Scientist: The target is a DUF493 domain-containing protein from Cytophagales: MSTDHEEQIARFKEKLEAQHKFPGPYLFKFIVPSAKIAELKGKVLKGVSWIEKPSRNGRFVSLTAKVRVKSSDEVIQVYQKAKEVEGLMSL

The starting nanobody, numbered sequentially along its chain, is: QVKLEESGGGLVQAGGSLRLSCAASGSTSSIFEIGWFRQAPGKEREFVADIVIRFGSTYYADSVKGRFTIYRDNYKNTVYLQMNSLKPEDTAVYYCNAETMDGFRQYWGQGTQVTVSS

A model of the two together, with the target as the first chain:
Amino acid sequence: MSTDHEEQIARFKEKLEAQHKFPGPYLFKFIVPSAKIAELKGKVLKGVSWIEKPSRNGRFVSLTAKVRVKSSDEVIQVYQKAKEVEGLMSL
Amino acid sequence: QVKLEESGGGLVQAGGSLRLSCAASGSTSSIFEIGWFRQAPGKEREFVADIVIRFGSTYYADSVKGRFTIYRDNYKNTVYLQMNSLKPEDTAVYYCNAETMDGFRQYWGQGTQVTVSS
């Protein structure tokens, strides 16, 4: 561990493993600006079915996918790629 | 569950100012955006201003741009609407609305009356 980033990932991984069993189902939830939907879908979880709900003013969309994941590392990789999308929140 | 408490309404002369407050309580960490809407007698409720809590981004109806400012208090889960250069057509009941990250569920306050006399 040579960086604060690596420590943050380790703490998040510990939390994930305390709250979930791997392998198993995981619920990914993101909020993105409406203009960023295609970018997000191109970066993560290709080929999954997304449930999409727009915010009241249409500027944001909530995206939800239930996905079977093999490990906590797989979840972390999805979040790391997703956060490259400007304006994204992960839930 | 989110509860919203509005305050700051009242009677003011045209050209005057008021500051509305919307204090949020309950599951406030789930709030995505807070906004203000208003409804004049015989009219539909209309959007006034929004703020996205995490990013601080603000949005305004054209009719209030340059006169109204929405902003948040980082410590108290309170959103303010500063209303300057008030006009009689701003007379309405003003409602606070919170939209949560969980399915964009909406919560409404009870409203506060703003009356602008000429």

Colleague: All structures and binding outcomes here are computed, not measured.

Scientist: The first trial makes G35I and F55G. Binder Gly35 grazes target Arg56, and binder Phe55 rests on target Gly87 and Met89. What happens?

Colleague: It is predicted to bind far worse than the starting design, our reference, and has no reliable pose. Crowding near the arginine or losing the ring's packing could be responsible.

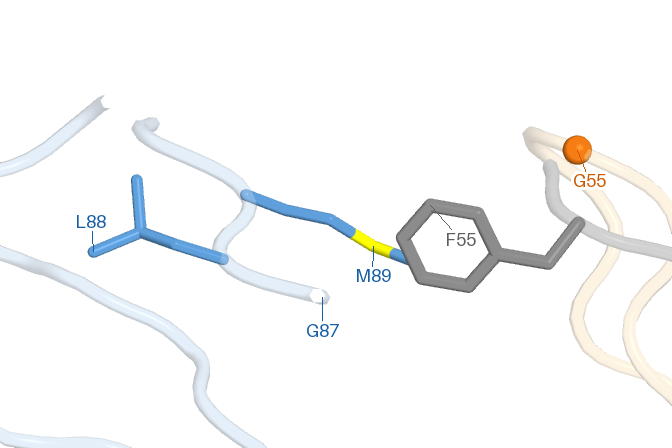
F55G near target Gly87, Leu88 and Met89, with the old side chain gray, the new orange and target residues blue. Dashes in these pictures mark polar contacts in a single prediction; a bond that most other predictions lack is treated as absent in the text.

Scientist: What about D50E and Y59R in CDR2? Asp50 forms salt bridges with target Arg56 and Arg59 and a hydrogen bond with Asn57. Binder Tyr59 lies against target Arg59.

Colleague: They are computed to be strongly unfavorable, leaving the binder's placement uncertain. Glutamate may hold its charge too far out, while the new arginine may repel the target's.

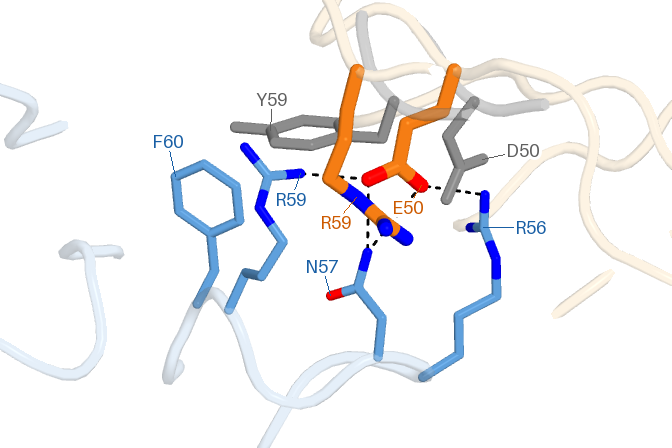
D50E and Y59R beside target Arg56, Asn57 and Arg59.

Scientist: Next come E33Y and R54V. Binder Glu33 pairs with target Arg56, and binder Arg54 touches target Met89.

Colleague: This variant is much less likely to bind, by the model, and no convincing complex emerges. Tyrosine could be too bulky, or valine too short to reach the methionine.

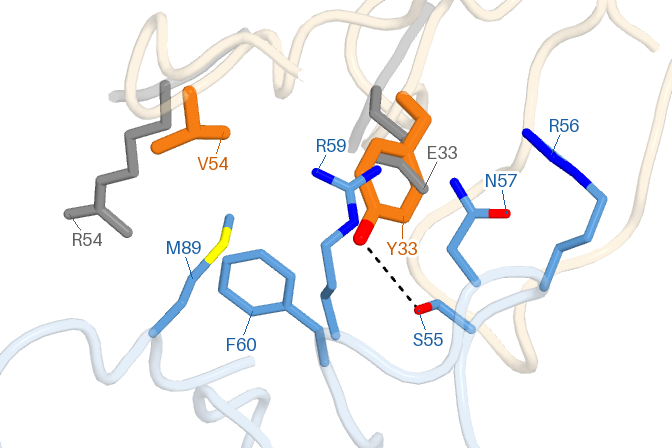
E33Y and R54V with target Arg56, Phe60 and Met89.

Scientist: And Y59Q, N97E and G103E? Binder Tyr59 contacts target Arg59, Asn97 hydrogen-bonds to target Arg56, and Gly103 makes a backbone hydrogen bond to target Lys53.

Colleague: These are expected to reduce affinity. Positions 59 and 103 keep their contacts, but Glu97 only brushes target Arg56, which loses packing from binder Glu33 and Gln106. Its surroundings seem disturbed, although binder Phe47 now touches it and Glu33 gains a salt bridge to target Arg59.

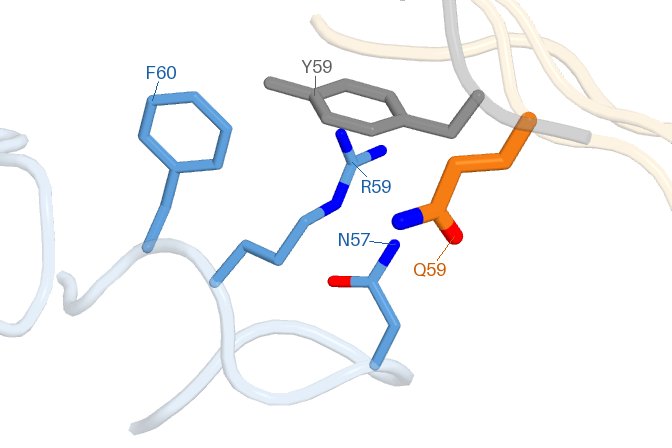
Y59Q beside target Asn57, Arg59 and Phe60.

Scientist: D50W and E99K replace two acids. Asp50 bridges both target arginines, while Glu99 contacts target Ser55 and holds Arg56 by a salt bridge and a hydrogen bond to its backbone.

Colleague: The pair is predicted to be very damaging, with no dependable pose. Bulk and positive charge probably suit this basic loop poorly.

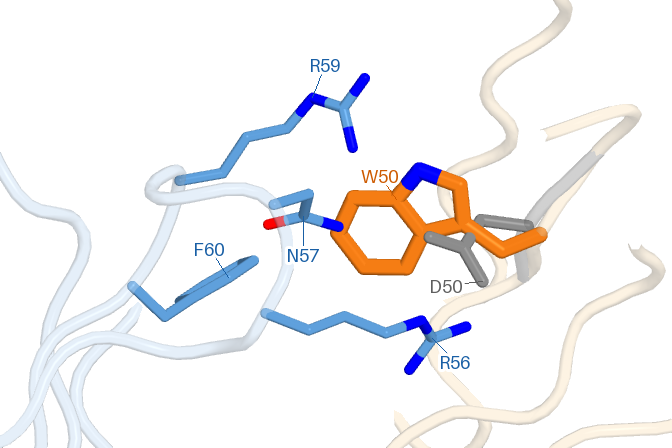
D50W, overlaid on the reference pose, near target Arg56, Asn57 and Arg59.

Scientist: How do F55H, M101F and D102L fare? Phe55 covers target Gly87 and Met89, Met101 meets target Ile31, Met89 and Leu91, and Asp102 pairs with target Lys29.

Colleague: They are expected to reduce affinity sharply, and the model cannot settle on a complex. Reshaping two nonpolar contacts while removing a salt bridge may be too much together.

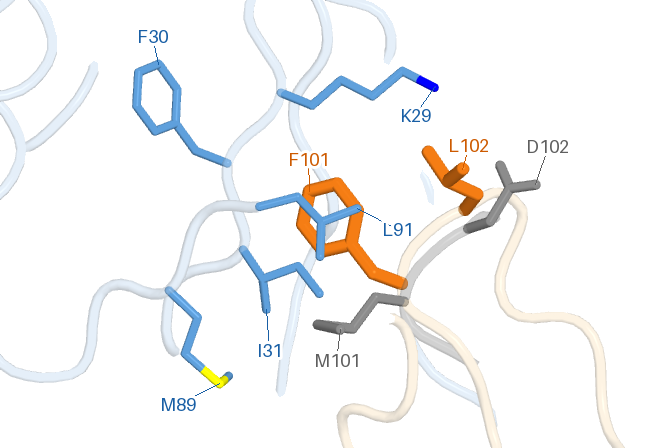
M101F and D102L near target Lys29, Ile31, Met89 and Leu91.

Scientist: What of Y59F and G103S, at the residues that touch target Arg59 and Lys53?

Colleague: They are predicted to be tolerated, with about the same result, so the reference stays. Both contacts persist. Binder Glu33 and Glu99 lose their salt bridges to target Arg56, and Glu33 pairs with target Arg59 instead. The tyrosine hydroxyl appears dispensable, and a small side chain seems to fit at 103.

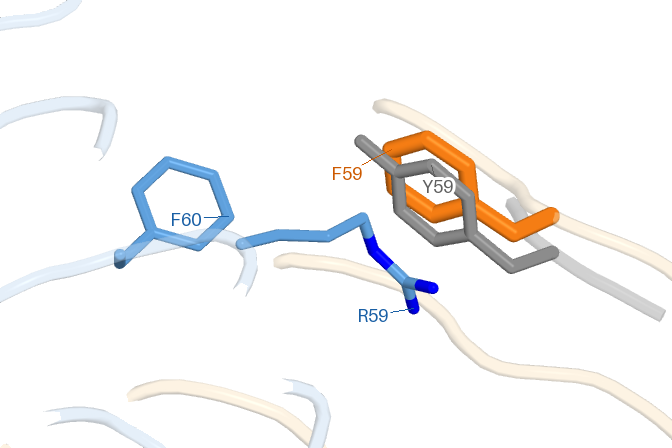
Y59F beside target Arg59 and Phe60.

Scientist: Then E33M and M101K? Glu33 has its salt bridge to target Arg56, and Met101 sits against target Ile31, Met89 and Leu91.

Colleague: This variant is predicted to bind better and becomes the reference. Met33 packs against target Phe60, while Lys101 keeps target Met89 and Leu91 but leaves Ile31. Binder Asp50 loses its hydrogen bond to target Asn57. Flexible methionine on an aromatic ring may be worth more than another acid near the arginine, though neither substitution is tested alone.

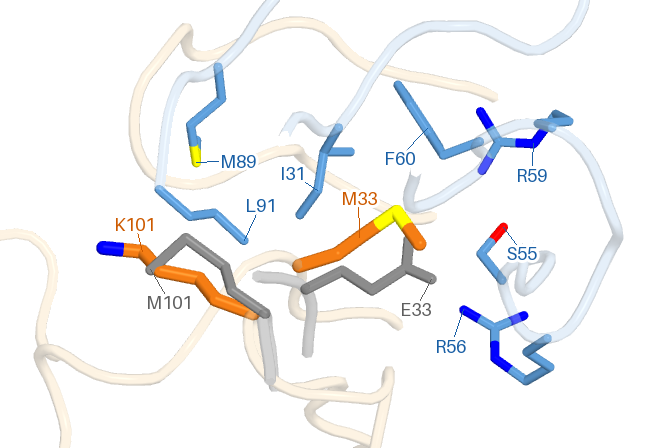
E33M and M101K with target Arg56, Phe60, Met89 and Leu91.

Scientist: From there, consider D50Y, K101D and F104L. Asp50 holds the target arginines, and Lys101 touches target Met89 and Leu91. Phe104, in CDR3, nestles among target Ile31, Lys53, Pro54, Ser55, Phe60, Val61 and Ser62.

Colleague: The set is computed to be highly unfavorable and gives no trustworthy pose. Tyrosine cannot replace the salt bridges, and the two smaller side chains probably surrender packing.

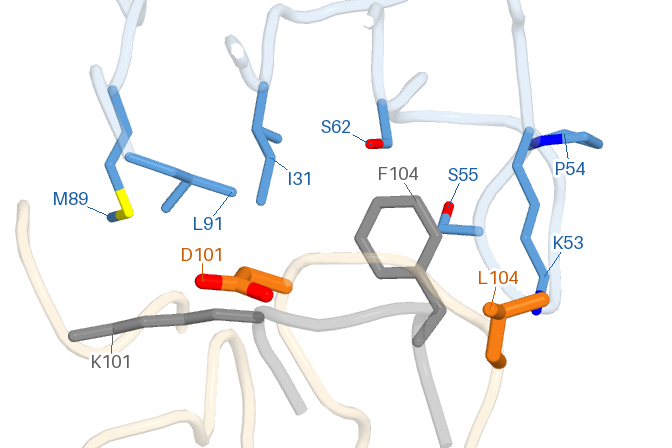
F104L and K101D, overlaid on the reference pose, near target Ile31, Lys53, Met89 and Leu91.

Scientist: What about F32W and G103P? Phe32, in CDR1, contacts target Ile31, Phe60 and Met89, and Gly103 has the backbone bond to target Lys53.

Colleague: Binding is far less likely, by the model, and no clear arrangement appears. Tryptophan may overfill its space, while proline restricts the backbone and lacks an amide hydrogen to donate.

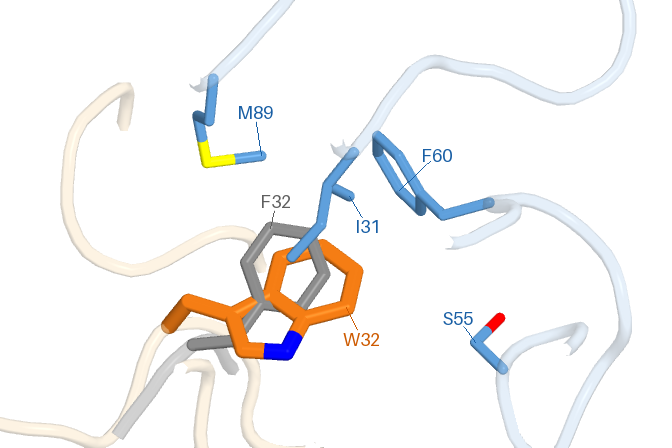
F32W among target Ile31, Phe60 and Met89.

Scientist: Now take D50T, F55Y and F104I. Asp50 pairs with the target arginines, Phe55 now touches only target Gly87, and Phe104 spans the target's strands.

Colleague: They are predicted to be severely damaging, without a credible pose. Threonine removes the charge, and branched isoleucine may be a poor substitute for a flat ring. The added hydroxyl's effect cannot be separated out.

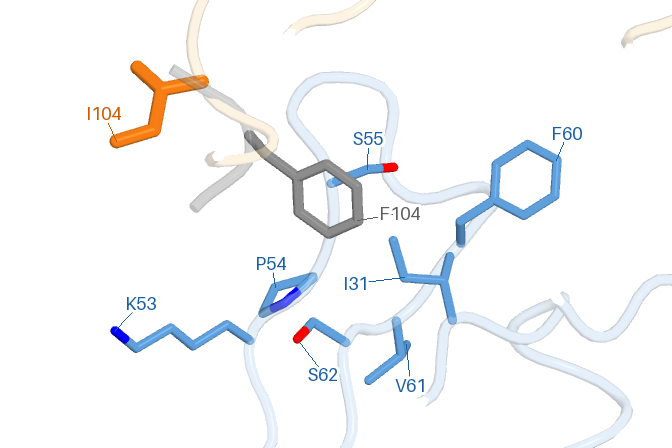
F104I among target Ile31, Lys53, Phe60 and Ser62.

Scientist: And D50R with Y59P? Both old residues contact target Arg59, and Asp50 also reaches target Arg56.

Colleague: That variant is predicted to bind much worse, and its position is unresolved. Arginine likely turns attraction into repulsion, and proline may distort the binder's backbone.

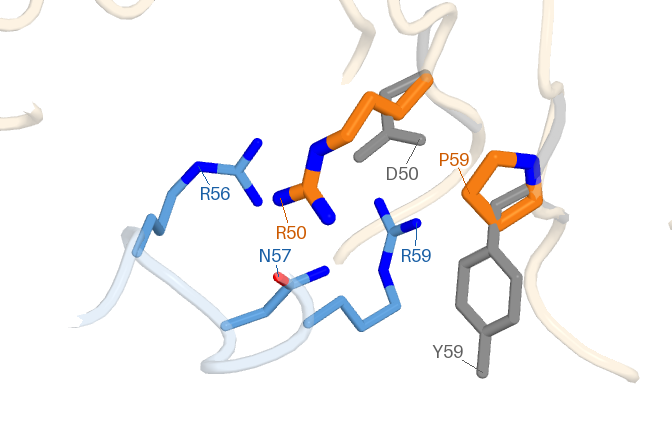
D50R and Y59P, overlaid on the reference pose, beside target Arg56, Asn57 and Arg59.

Scientist: Next are M33L and G103F. Met33 rests on target Phe60, and Gly103 bonds to target Lys53.

Colleague: They are expected to reduce affinity greatly, although both contacts survive. Binder Glu99 loses its packing and salt bridge with target Arg56, Lys101 shifts from target Met89 to Ile31, and Phe55 regains target Met89. A large ring at 103 may displace CDR3, but the contacts do not fully explain so large a drop.

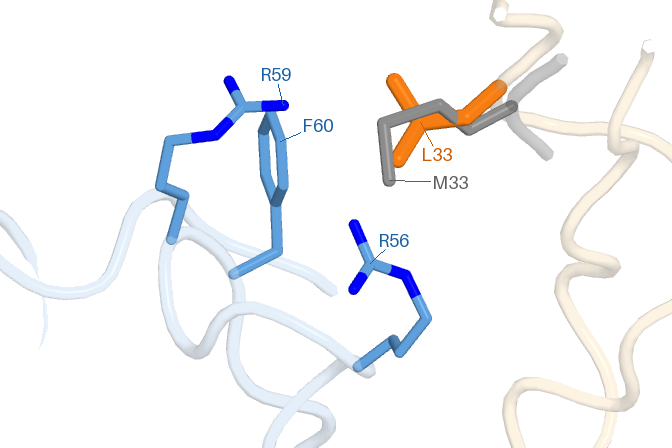
M33L near target Arg56, Arg59 and Phe60.

Scientist: F32L, F55A and Y59K replace three rings. Phe32 meets target Ile31, Phe60 and Met89, Phe55 meets target Gly87, and Tyr59 meets target Arg59.

Colleague: Together they are computed to be very unfavorable. Leu32 loses target Ile31, Ala55 makes no lasting contact, and Lys59 remains against target Arg59. Binder Glu99 loses its salt bridge, and Lys101 leaves target Leu91. New hydrogen bonds to target Asn57, Arg59 and Ser90 apparently cannot offset the thinner packing.

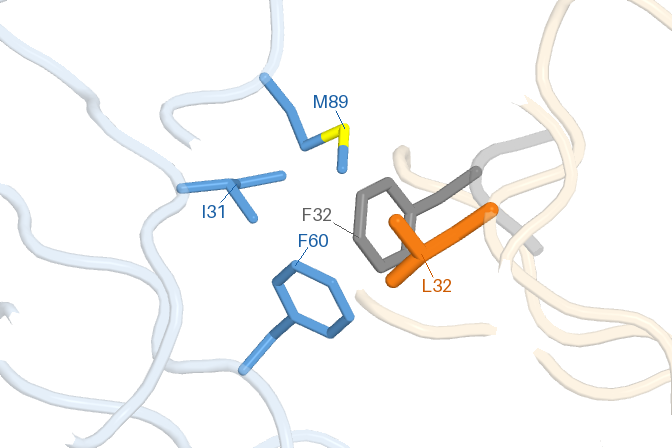
F32L among target Ile31, Phe60 and Met89.

Scientist: How about R54K, Y59N and F104E? The old residues touch target Met89, target Arg59 and the target strands around Ile31, respectively.

Colleague: This variant is far less likely to bind, by the model, which finds no firm placement. Putting a charge where the phenylalanine packed is a plausible cause, though the other substitutions may contribute.

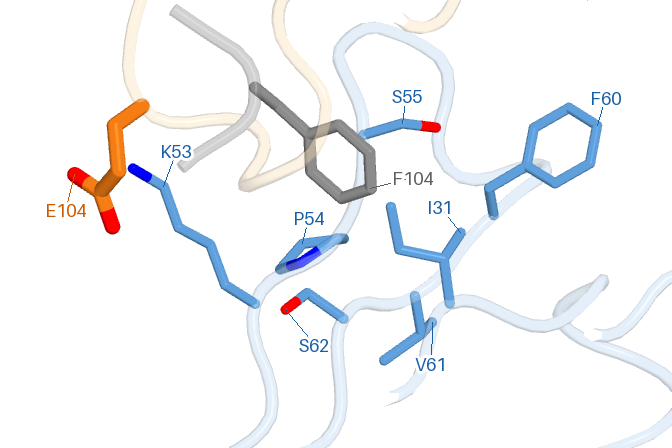
F104E, overlaid on the reference pose, among target Ile31, Lys53, Phe60 and Ser62.

Scientist: What happens with T28V, S57T and D102I? Binder Thr28 and Ser57 have no consistent target contact, and Asp102 forms a salt bridge with target Lys29.

Colleague: They are expected to enhance affinity, and all three enter the reference. Ile102 packs against target Lys29, while Val28 and Thr57 still lack steady contacts. Binder Glu99 loses its salt bridge, and Phe104 leaves target Phe60. Isoleucine may suit the lysine's hydrocarbon stem, but the other two substitutions could help indirectly.

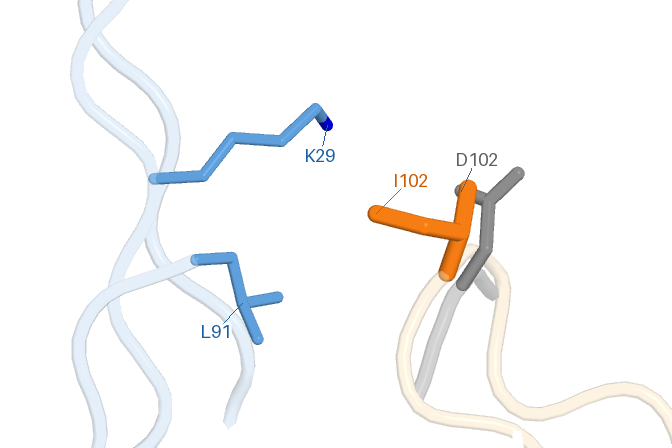
D102I beside target Lys29 and Leu91.

Scientist: Then Y59I, I102K and F104S? Tyr59 lies on target Arg59, Ile102 on target Lys29, and Phe104 across the target strands.

Colleague: They are predicted to be highly damaging, with no well-defined complex. Serine probably leaves the ring's space empty, and the new lysine may repel target Lys29.

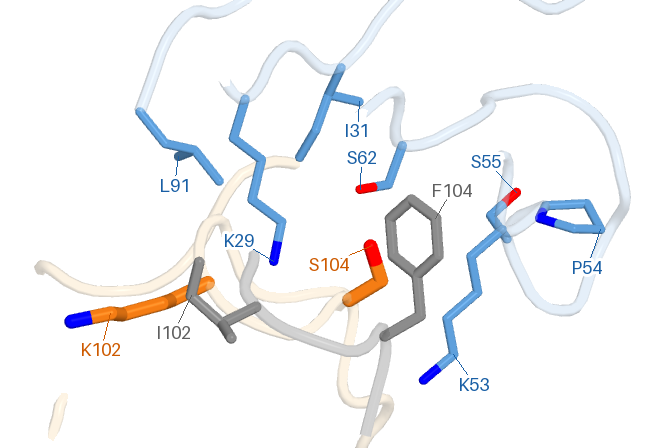
F104S and I102K near target Lys29, Ile31, Lys53 and Ser62.

Scientist: And Y59L with I102Y, again replacing the partners of target Arg59 and Lys29?

Colleague: The variant is predicted to bind worse than the reference. Leu59 keeps its contact, Tyr102 lies on target Leu91 instead of Lys29, and Phe104 regains target Phe60. The cost may come from leaving the lysine or from losing the ring at binder position 59.

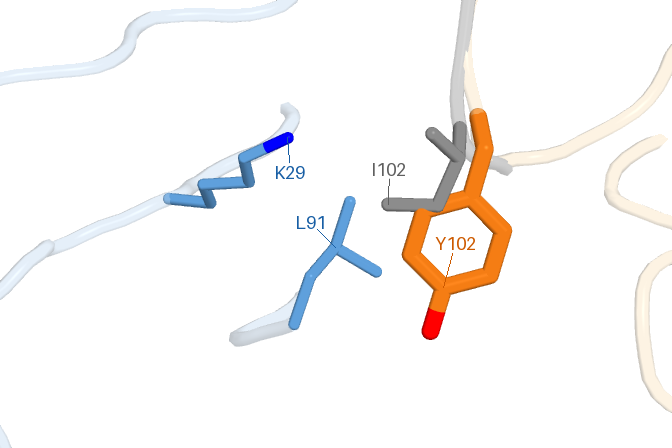
I102Y beside target Lys29 and Leu91.

Scientist: Which design is best overall?

Colleague: The one carrying T28V, E33M, S57T, M101K and D102I. It has a confidently modelled interface and is predicted to bind far better than the start: QVKLEESGGGLVQAGGSLRLSCAASGSVSSIFMIGWFRQAPGKEREFVADIVIRFGTTYYADSVKGRFTIYRDNYKNTVYLQMNSLKPEDTAVYYCNAETKIGFRQYWGQGTQVTVSS

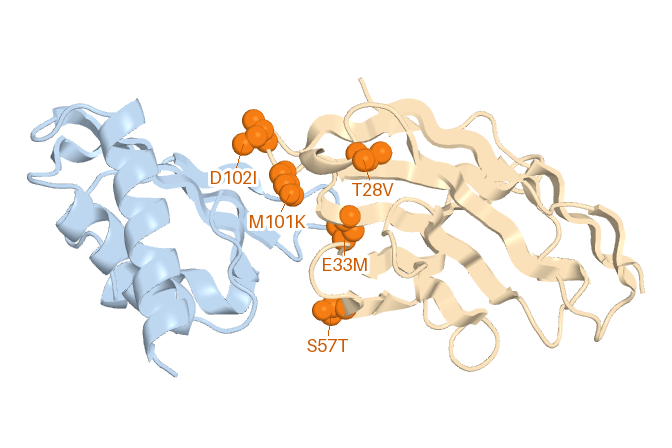
The final complex, with the target pale blue, the binder pale orange and side chains that differ from the start as orange spheres.

Scientist: So what does this target want from a binder?

Colleague: The predictions favor acids facing its basic loop, with aromatic and nonpolar packing alongside. Since substitutions always come in groups, each position's preference is an inference. Binder Asp50 supplies a short acid for target Arg56 and Arg59, and Glu99 hydrogen-bonds to that loop's backbone. Binder Phe104 lays a ring across the strands, and Phe32 covers target Ile31, Phe60 and Met89. Binder Phe55 meets target Leu88 in the final complex. Every variant altering one of these five is predicted to bind far worse.

The model also favors methionine at binder position 33 against target Phe60, a long side chain such as lysine at 101 over target Met89 and Leu91, and isoleucine at 102 along target Lys29. It prefers a ring at 59 and glycine or serine at 103. It disfavors positive charge facing the target's arginines, smaller replacements for the interface rings, and a bulky or rigid residue at 103.